Side-chain substitutions in a minibinder against a bacterial reverse transcriptase

The starting design was an 86-residue helical minibinder modelled against a bacterial reverse transcriptase. Its first two helices lay on a largely hydrophobic target helix, while the acidic loop between them ran alongside a target strand.

Target sequence: MLTSLHHLIDCEWMLEAYRLTRKDGAPGIDGMMATDYEANLEANLGDLLARIKSGRYIAPPVRRHYIPKADGTERPLGIPTLEDKVAQRAILLLLEPIYETDCGFHGS

Starting binder: QAKRELLKLILKFIKKKEDDEDDDIRTFFINFFMIYFLTPGGPEEASRQLLEALEELYERFEDEDDPEDREILKEIKKYLKKLLEQ

Folding the sequences together gives this model.
Amino acid sequence: MLTSLHHLIDCEWMLEAYRLTRKDGAPGIDGMMATDYEANLEANLGDLLARIKSGRYIAPPVRRHYIPKADGTERPLGIPTLEDKVAQRAILLLLEPIYETDCGFHGS
Amino acid sequence: QAKRELLKLILKFIKKKEDDEDDDIRTFFINFFMIYFLTPGGPEEASRQLLEALEELYERFEDEDDPEDREILKEIKKYLKKLLEQ
Repeated sequence: MLTSLHHLIDCEWMLEAYRLTRKDGAPGIDGMMATDYEANLEANLGDLLARIKSGRYIAPPVRRHYIPKADGTERPLGIPTLEDKVAQRAILLLLEPIYETDCGFHGS
Repeated sequence: QAKRELLKLILKFIKKKEDDEDDDIRTFFINFFMIYFLTPGGPEEASRQLLEALEELYERFEDEDDPEDREILKEIKKYLKKLLEQ
């Protein structure tokens, strides 16, 4: 069940989430770049994992940014921090098998 | 199994927005899952946080300009109301 799935999140899970996270995006509110985060990758992911498993993880605010569109209006962006992007990816990895199982096995 | 339908609809929206990693509604839904499924205070603390987020979320649903997005979000709103009212 979903309430037991946080046991699946370990260091290997966080490494895979980091691998899948884009490294060339704009930084969020904390200014963290992938090159800075990678300097202490295992320690940073370990600390993030500990915060997630203890329930202490709270997503930081996004950085507000606007880009122009071809029609003259603006598209608002909410740029998450690099670490939050990793946390988001870890959650999406957890949810993908649940979606595939529900679609593929029982029908109703 | 309103939870399963809600999950499927939210994941469908997130996949539709895969080119928009900085999209506000996409980020909101992912954080919604973090709060709902991983908050150690259990459903009661998650429910309070979800109620506050839902008022803001519904407003954004109605203001979405893309008609396809509004339709998906309308269905999500329906299941979310069922789930939280029990």

All structures and changes in binding described here were computed, and none was checked by experiment.

The first variant was D20N, in the binder's loop, where Asp20 formed a salt bridge with target Arg75. Predicted affinity decreased. No reliable pose emerged, but the amide would have removed the charge that paired with the arginine, a plausible cause.

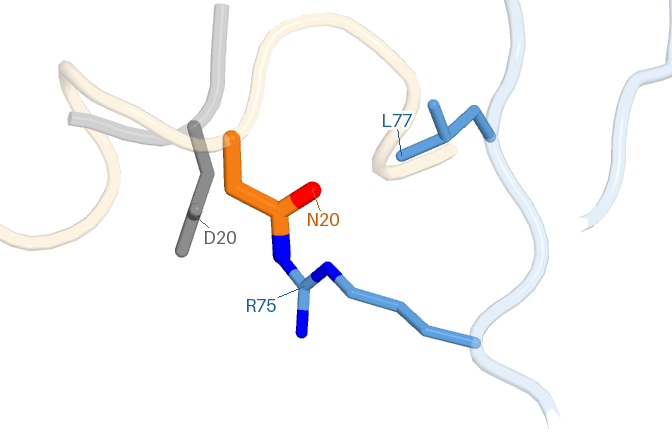
D20N laid onto the earlier design's pose, with the old side chain gray, the new one orange, and target Arg75 and Leu77 blue. Only one of the repeated predictions is pictured each time, with dashes for its possible hydrogen bonds; the discussion ignores those that don't recur across predictions.

I30H changed a residue of the binder's second helix that rested against target Gln88 and Leu92. It was predicted to destabilize the complex greatly. The binder could not be placed with confidence; a polar ring probably suited this spot less well than an aliphatic chain.

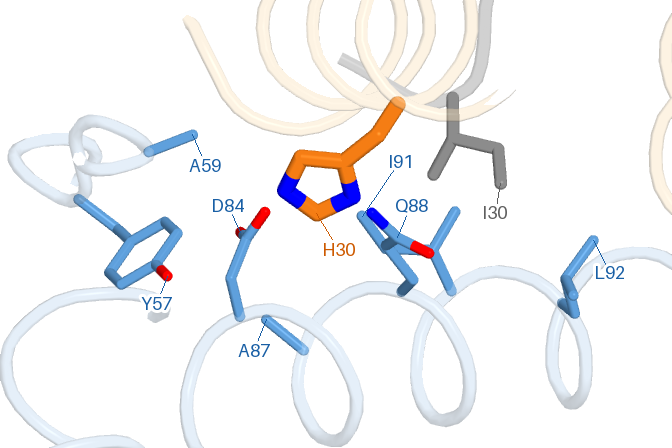
I30H with target residues including Gln88, Ile91 and Leu92.

I30V shortened the same isoleucine by a carbon. Predicted affinity was essentially unchanged, and the starting design was kept. Valine still touched target Gln88, though no longer Leu92, and binder Arg4 lost its packing against target Asp102. A smaller branched hydrophobe was apparently enough.

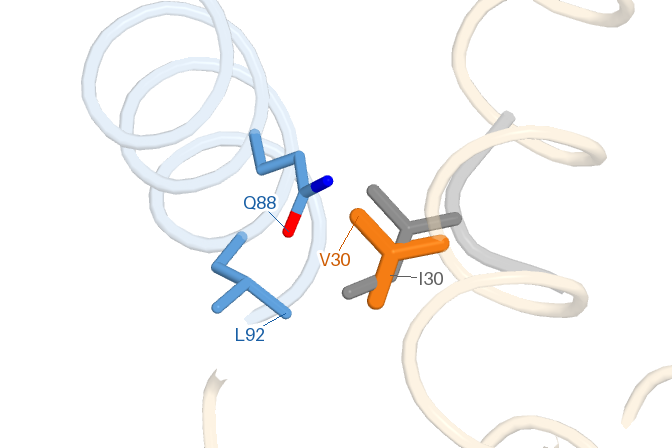
I30V beside target Gln88 and Leu92.

N31I and P40Q came together. Binder Asn31 only grazed target Ala59 and Gln88, and Pro40, in a binder loop, had no consistent contact. The pair sharply decreased predicted affinity. With no trustworthy pose and neither substitution tried alone, the loss could not be assigned or explained.

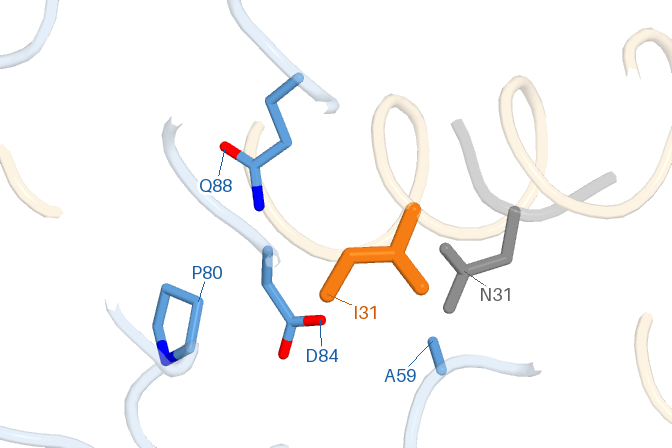
N31I with target Ala59, Pro80, Asp84 and Gln88.

R26V replaced an arginine on the binder's second helix that sat near another positive charge, target Arg89. This was predicted to destabilize the complex. The pose was uncertain, and the starting contacts did not explain why removing an apparent repulsion should hurt.

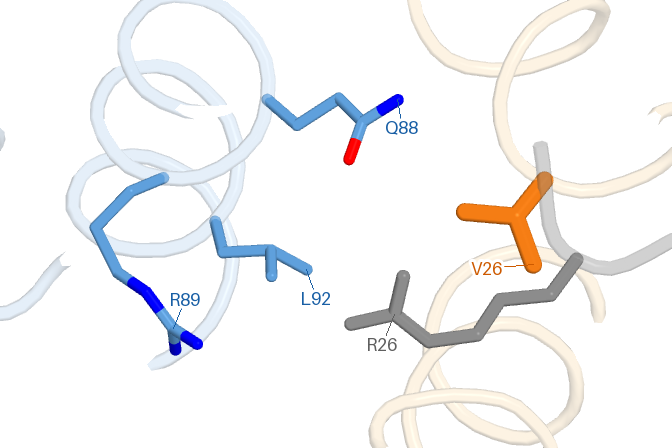
R26V near target Gln88, Arg89 and Leu92.

R26L put a longer hydrophobe in place of that arginine beside target Arg89. Predicted affinity fell steeply, again without a dependable pose. Taken together, the two substitutions suggested that the arginine's reach or polar tip was worth more than the repulsion cost.

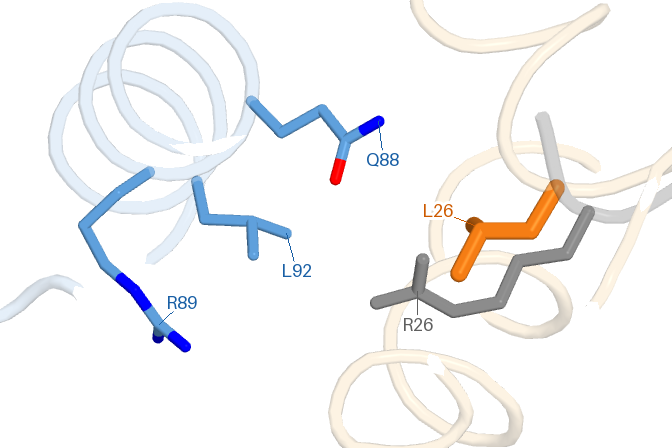
R26L near target Gln88, Arg89 and Leu92.

I30N introduced a small amide where binder Ile30 met target Gln88 and Leu92. A large decrease in predicted affinity followed, and the binding geometry was unresolved. Since valine was tolerated while histidine and asparagine were not, this position seemed to need a nonpolar side chain.

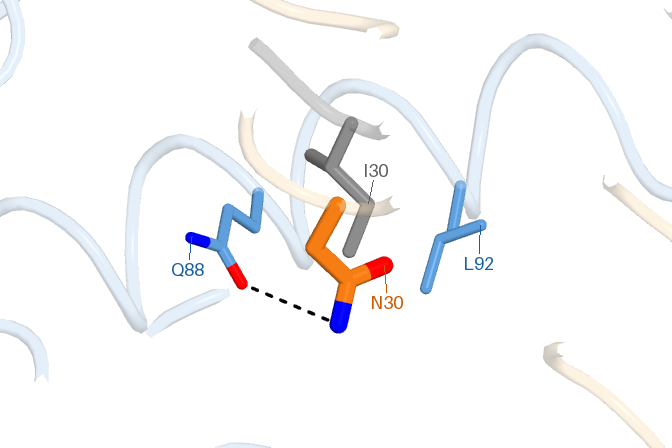
I30N beside target Gln88 and Leu92.

I14W and T27Q altered the binder's first and second helices. Its Ile14 leaned on target Leu92, while its Thr27 brushed target Val62, Pro80 and Gln88. The combination was predicted to destabilize the complex severely. No convincing pose was found. Both replacements were bulkier, so either might have crowded the interface.

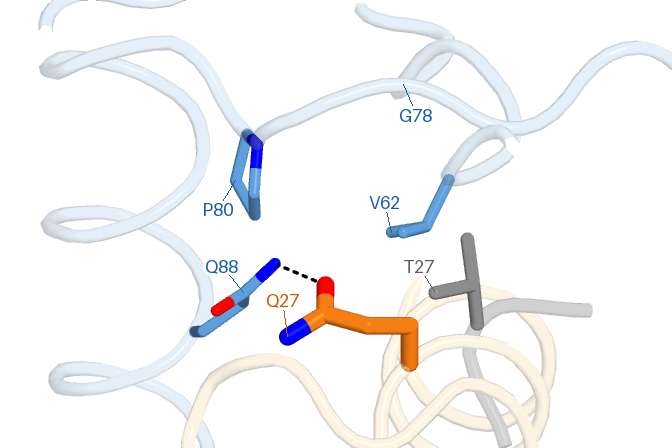
T27Q with target Val62, Gly78, Pro80 and Gln88.

K15M, also made on the starting design, replaced a first-helix lysine that made only glancing contact with target Tyr99. Predicted affinity increased greatly, and this became the best design so far. The methionine settled against target Leu95, Glu96 and Tyr99, probably extending the hydrophobic interface with its flexible, uncharged chain. Elsewhere, binder Lys12 gained contact with target Tyr99, binder Glu18 came near the like-charged target Glu96, and binder Arg4 stopped packing against target Asp102.

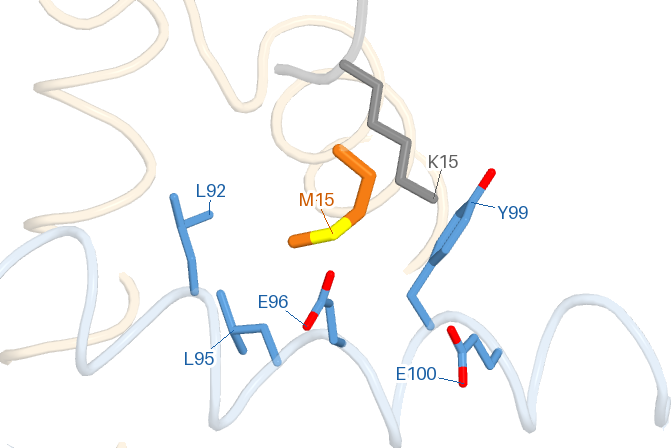
K15M with target residues including Leu95, Glu96 and Tyr99.

With K15M carried forward, M34Y changed a second-helix methionine nestled among target Tyr57, Ala87 and Ile91. The modelled complex was strongly destabilized. The tyrosine kept target Tyr57 and Ile91 but missed Ala87, and binder Leu38 lost contact with target Ile9. The rigid ring likely could not follow a surface that methionine bent to fit.

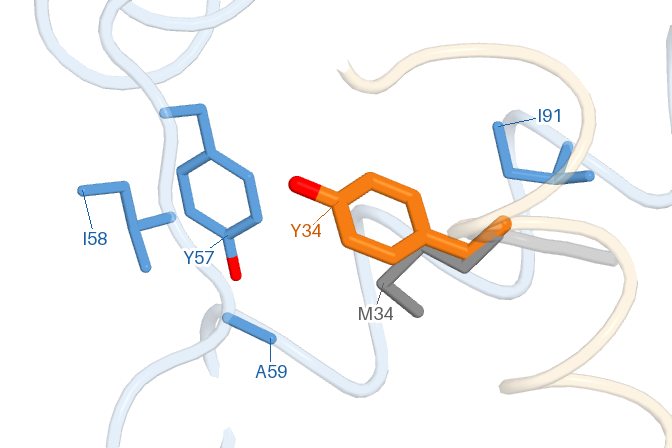
M34Y, with the old binder laid onto the new pose, near target Tyr57, Ile58, Ala59 and Ile91.

L38A trimmed binder Leu38, which in the best design so far touched target His6, Ile9 and Ile91 and made a backbone hydrogen bond to that histidine. Predicted affinity dropped substantially. Alanine only skimmed target His6 and Ile52, presumably leaving a hydrophobic hollow unfilled. Binder Glu21 also lost its contact with target Lys85, and binder Arg26 a hydrogen bond to target Gln88.

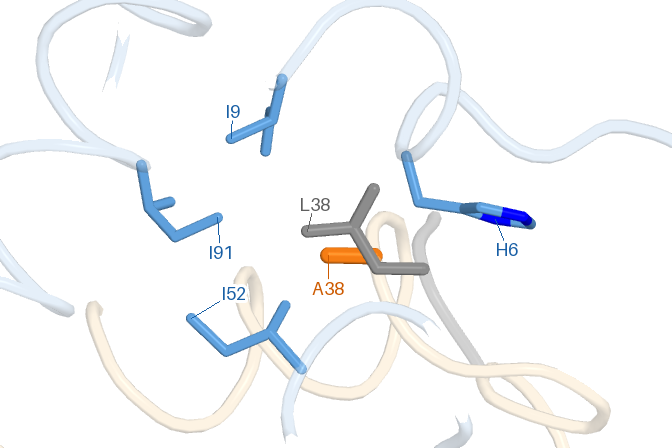
L38A with target His6, Ile9, Ile52 and Ile91.

L38F placed an aromatic ring where the same leucine met target His6, Ile9 and Ile91. It was predicted to stabilize the complex and was kept alongside K15M. Phenylalanine retained those packing partners and also reached target Ile52 and Leu94, although the backbone hydrogen bond was no longer seen. Read with the alanine result, this suggested a pocket that rewarded fuller occupancy.

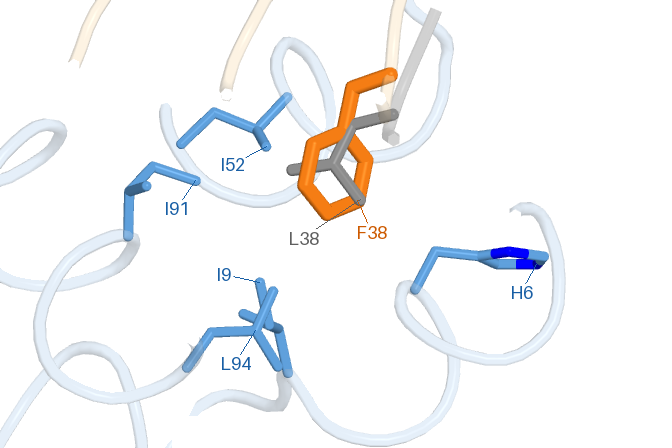
L38F with target His6, Ile9, Ile52, Ile91 and Leu94.

L11I and E18A were then added together. Leu11, on the binder's first helix, contacted target Leu95, Tyr99 and Cys103. Glu18, in its loop, made a salt bridge and a backbone hydrogen bond with target Arg89 but lay near target Glu96. Predicted affinity increased, and both substitutions joined the best design so far. The isoleucine still met target Leu95 and Tyr99, and the alanine kept only the backbone bond. Binder Met34 gained target Ile52, while binder Glu21 left target Arg22 and binder Asp24 lost its hydrogen bond to target Gly78. Relief of charge repulsion may have outweighed the lost salt bridge, but neither substitution was tested alone.

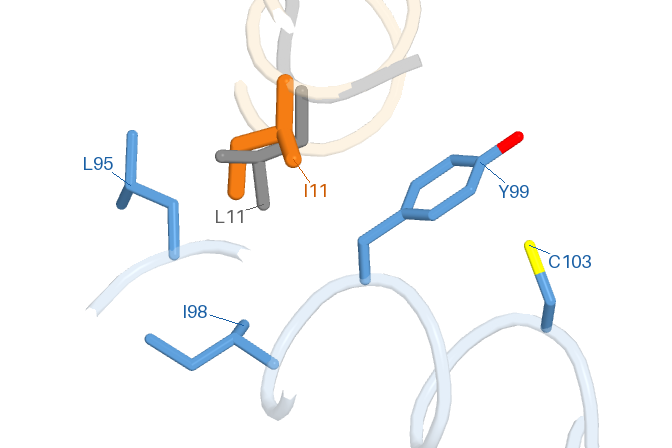
L11I with target Leu95, Ile98, Tyr99 and Cys103.

F33Q swapped out a second-helix ring that lay against target Leu95. There was a large loss of predicted affinity. Glutamine still reached that leucine, but a polar amide was probably a poor cover for it. Binder Met34 lost target Ile52, although binder Ala18 gained target Leu92 and binder Asp24 recovered its bond to target Gly78.

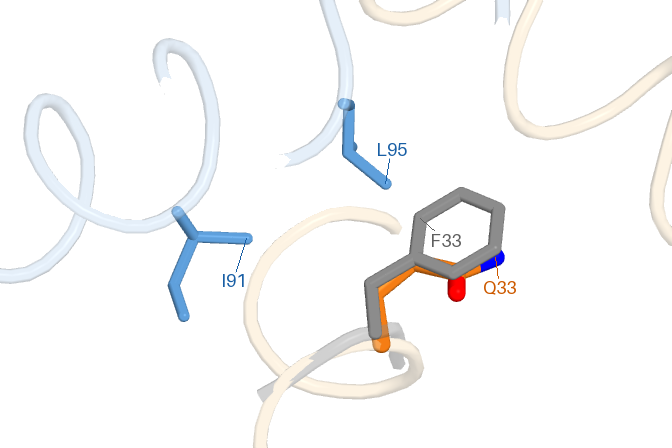
F33Q beside target Ile91 and Leu95.

E21A removed a binder loop glutamate that touched target Lys85 and formed a salt bridge with target Arg89. Predicted affinity went down. Alanine contacted target Pro80 instead, which apparently did not make up for the missing charge pair.

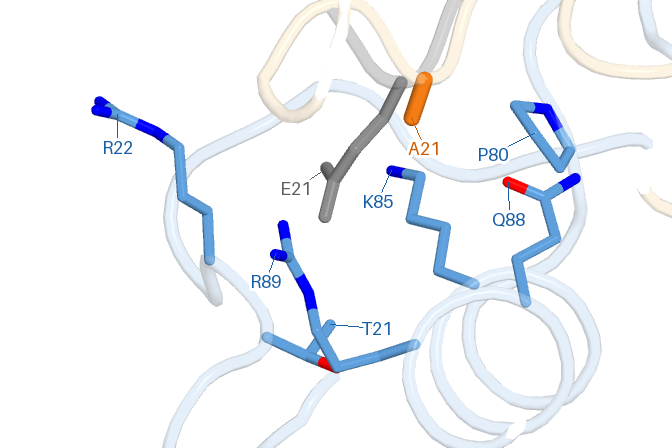
E21A with target residues including Pro80, Lys85 and Arg89.

D24P, at the start of the binder's second helix, replaced an aspartate salt-bridged to target Arg64. It was predicted to destabilize the complex considerably. Proline lay against target Tyr66, and the pose shifted. Binder Ile14, Glu21 and Asp22 lost target Leu92, Lys85 and Leu77 respectively, while binder Ala18, Phe28 and Met34 found new contacts. The missing salt bridge, proline's backbone constraint, or both could have been responsible.

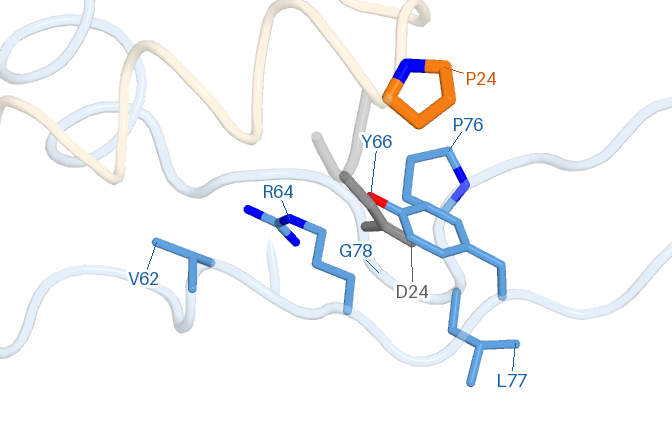
D24P with target residues including Arg64, Tyr66 and Leu77.

The best design overall combined L11I, K15M, E18A and L38F, with a confidently modelled interface and much higher predicted affinity than the start.

Final binder: QAKRELLKLIIKFIMKKADDEDDDIRTFFINFFMIYFFTPGGPEEASRQLLEALEELYERFEDEDDPEDREILKEIKKYLKKLLEQ

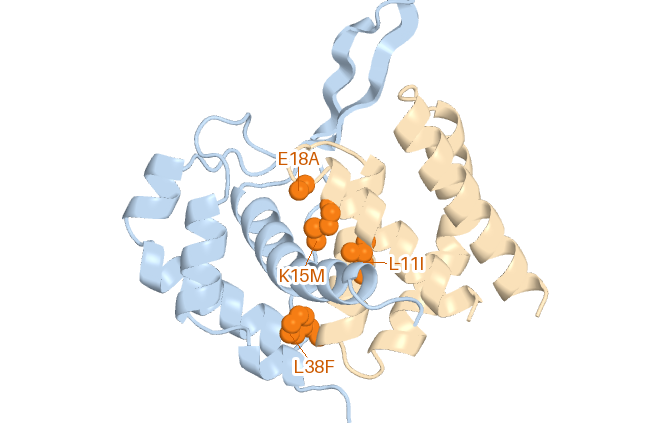
The whole final complex, with the target pale blue, the binder pale orange, and side chains that differ from the start as orange spheres.

Against this target, the predictions favored a hydrophobic binder face covering target Ile91, Leu92, Leu95 and Tyr99. On the binder, that meant methionine at 15, isoleucine or valine at 30, phenylalanine at 33, flexible methionine at 34, and a large hydrophobe at 38, where phenylalanine did best. Isoleucine at 11 and alanine at 18 were favored as a pair.

Around that face, the predictions favored keeping acids at binder positions 20, 21 and 24, near the target's arginines, and arginine at 26 despite its positive neighbour. They disfavored polar side chains at 30 and 33, tyrosine at 34, alanine at 38, aliphatic replacements at 26 and proline at 24.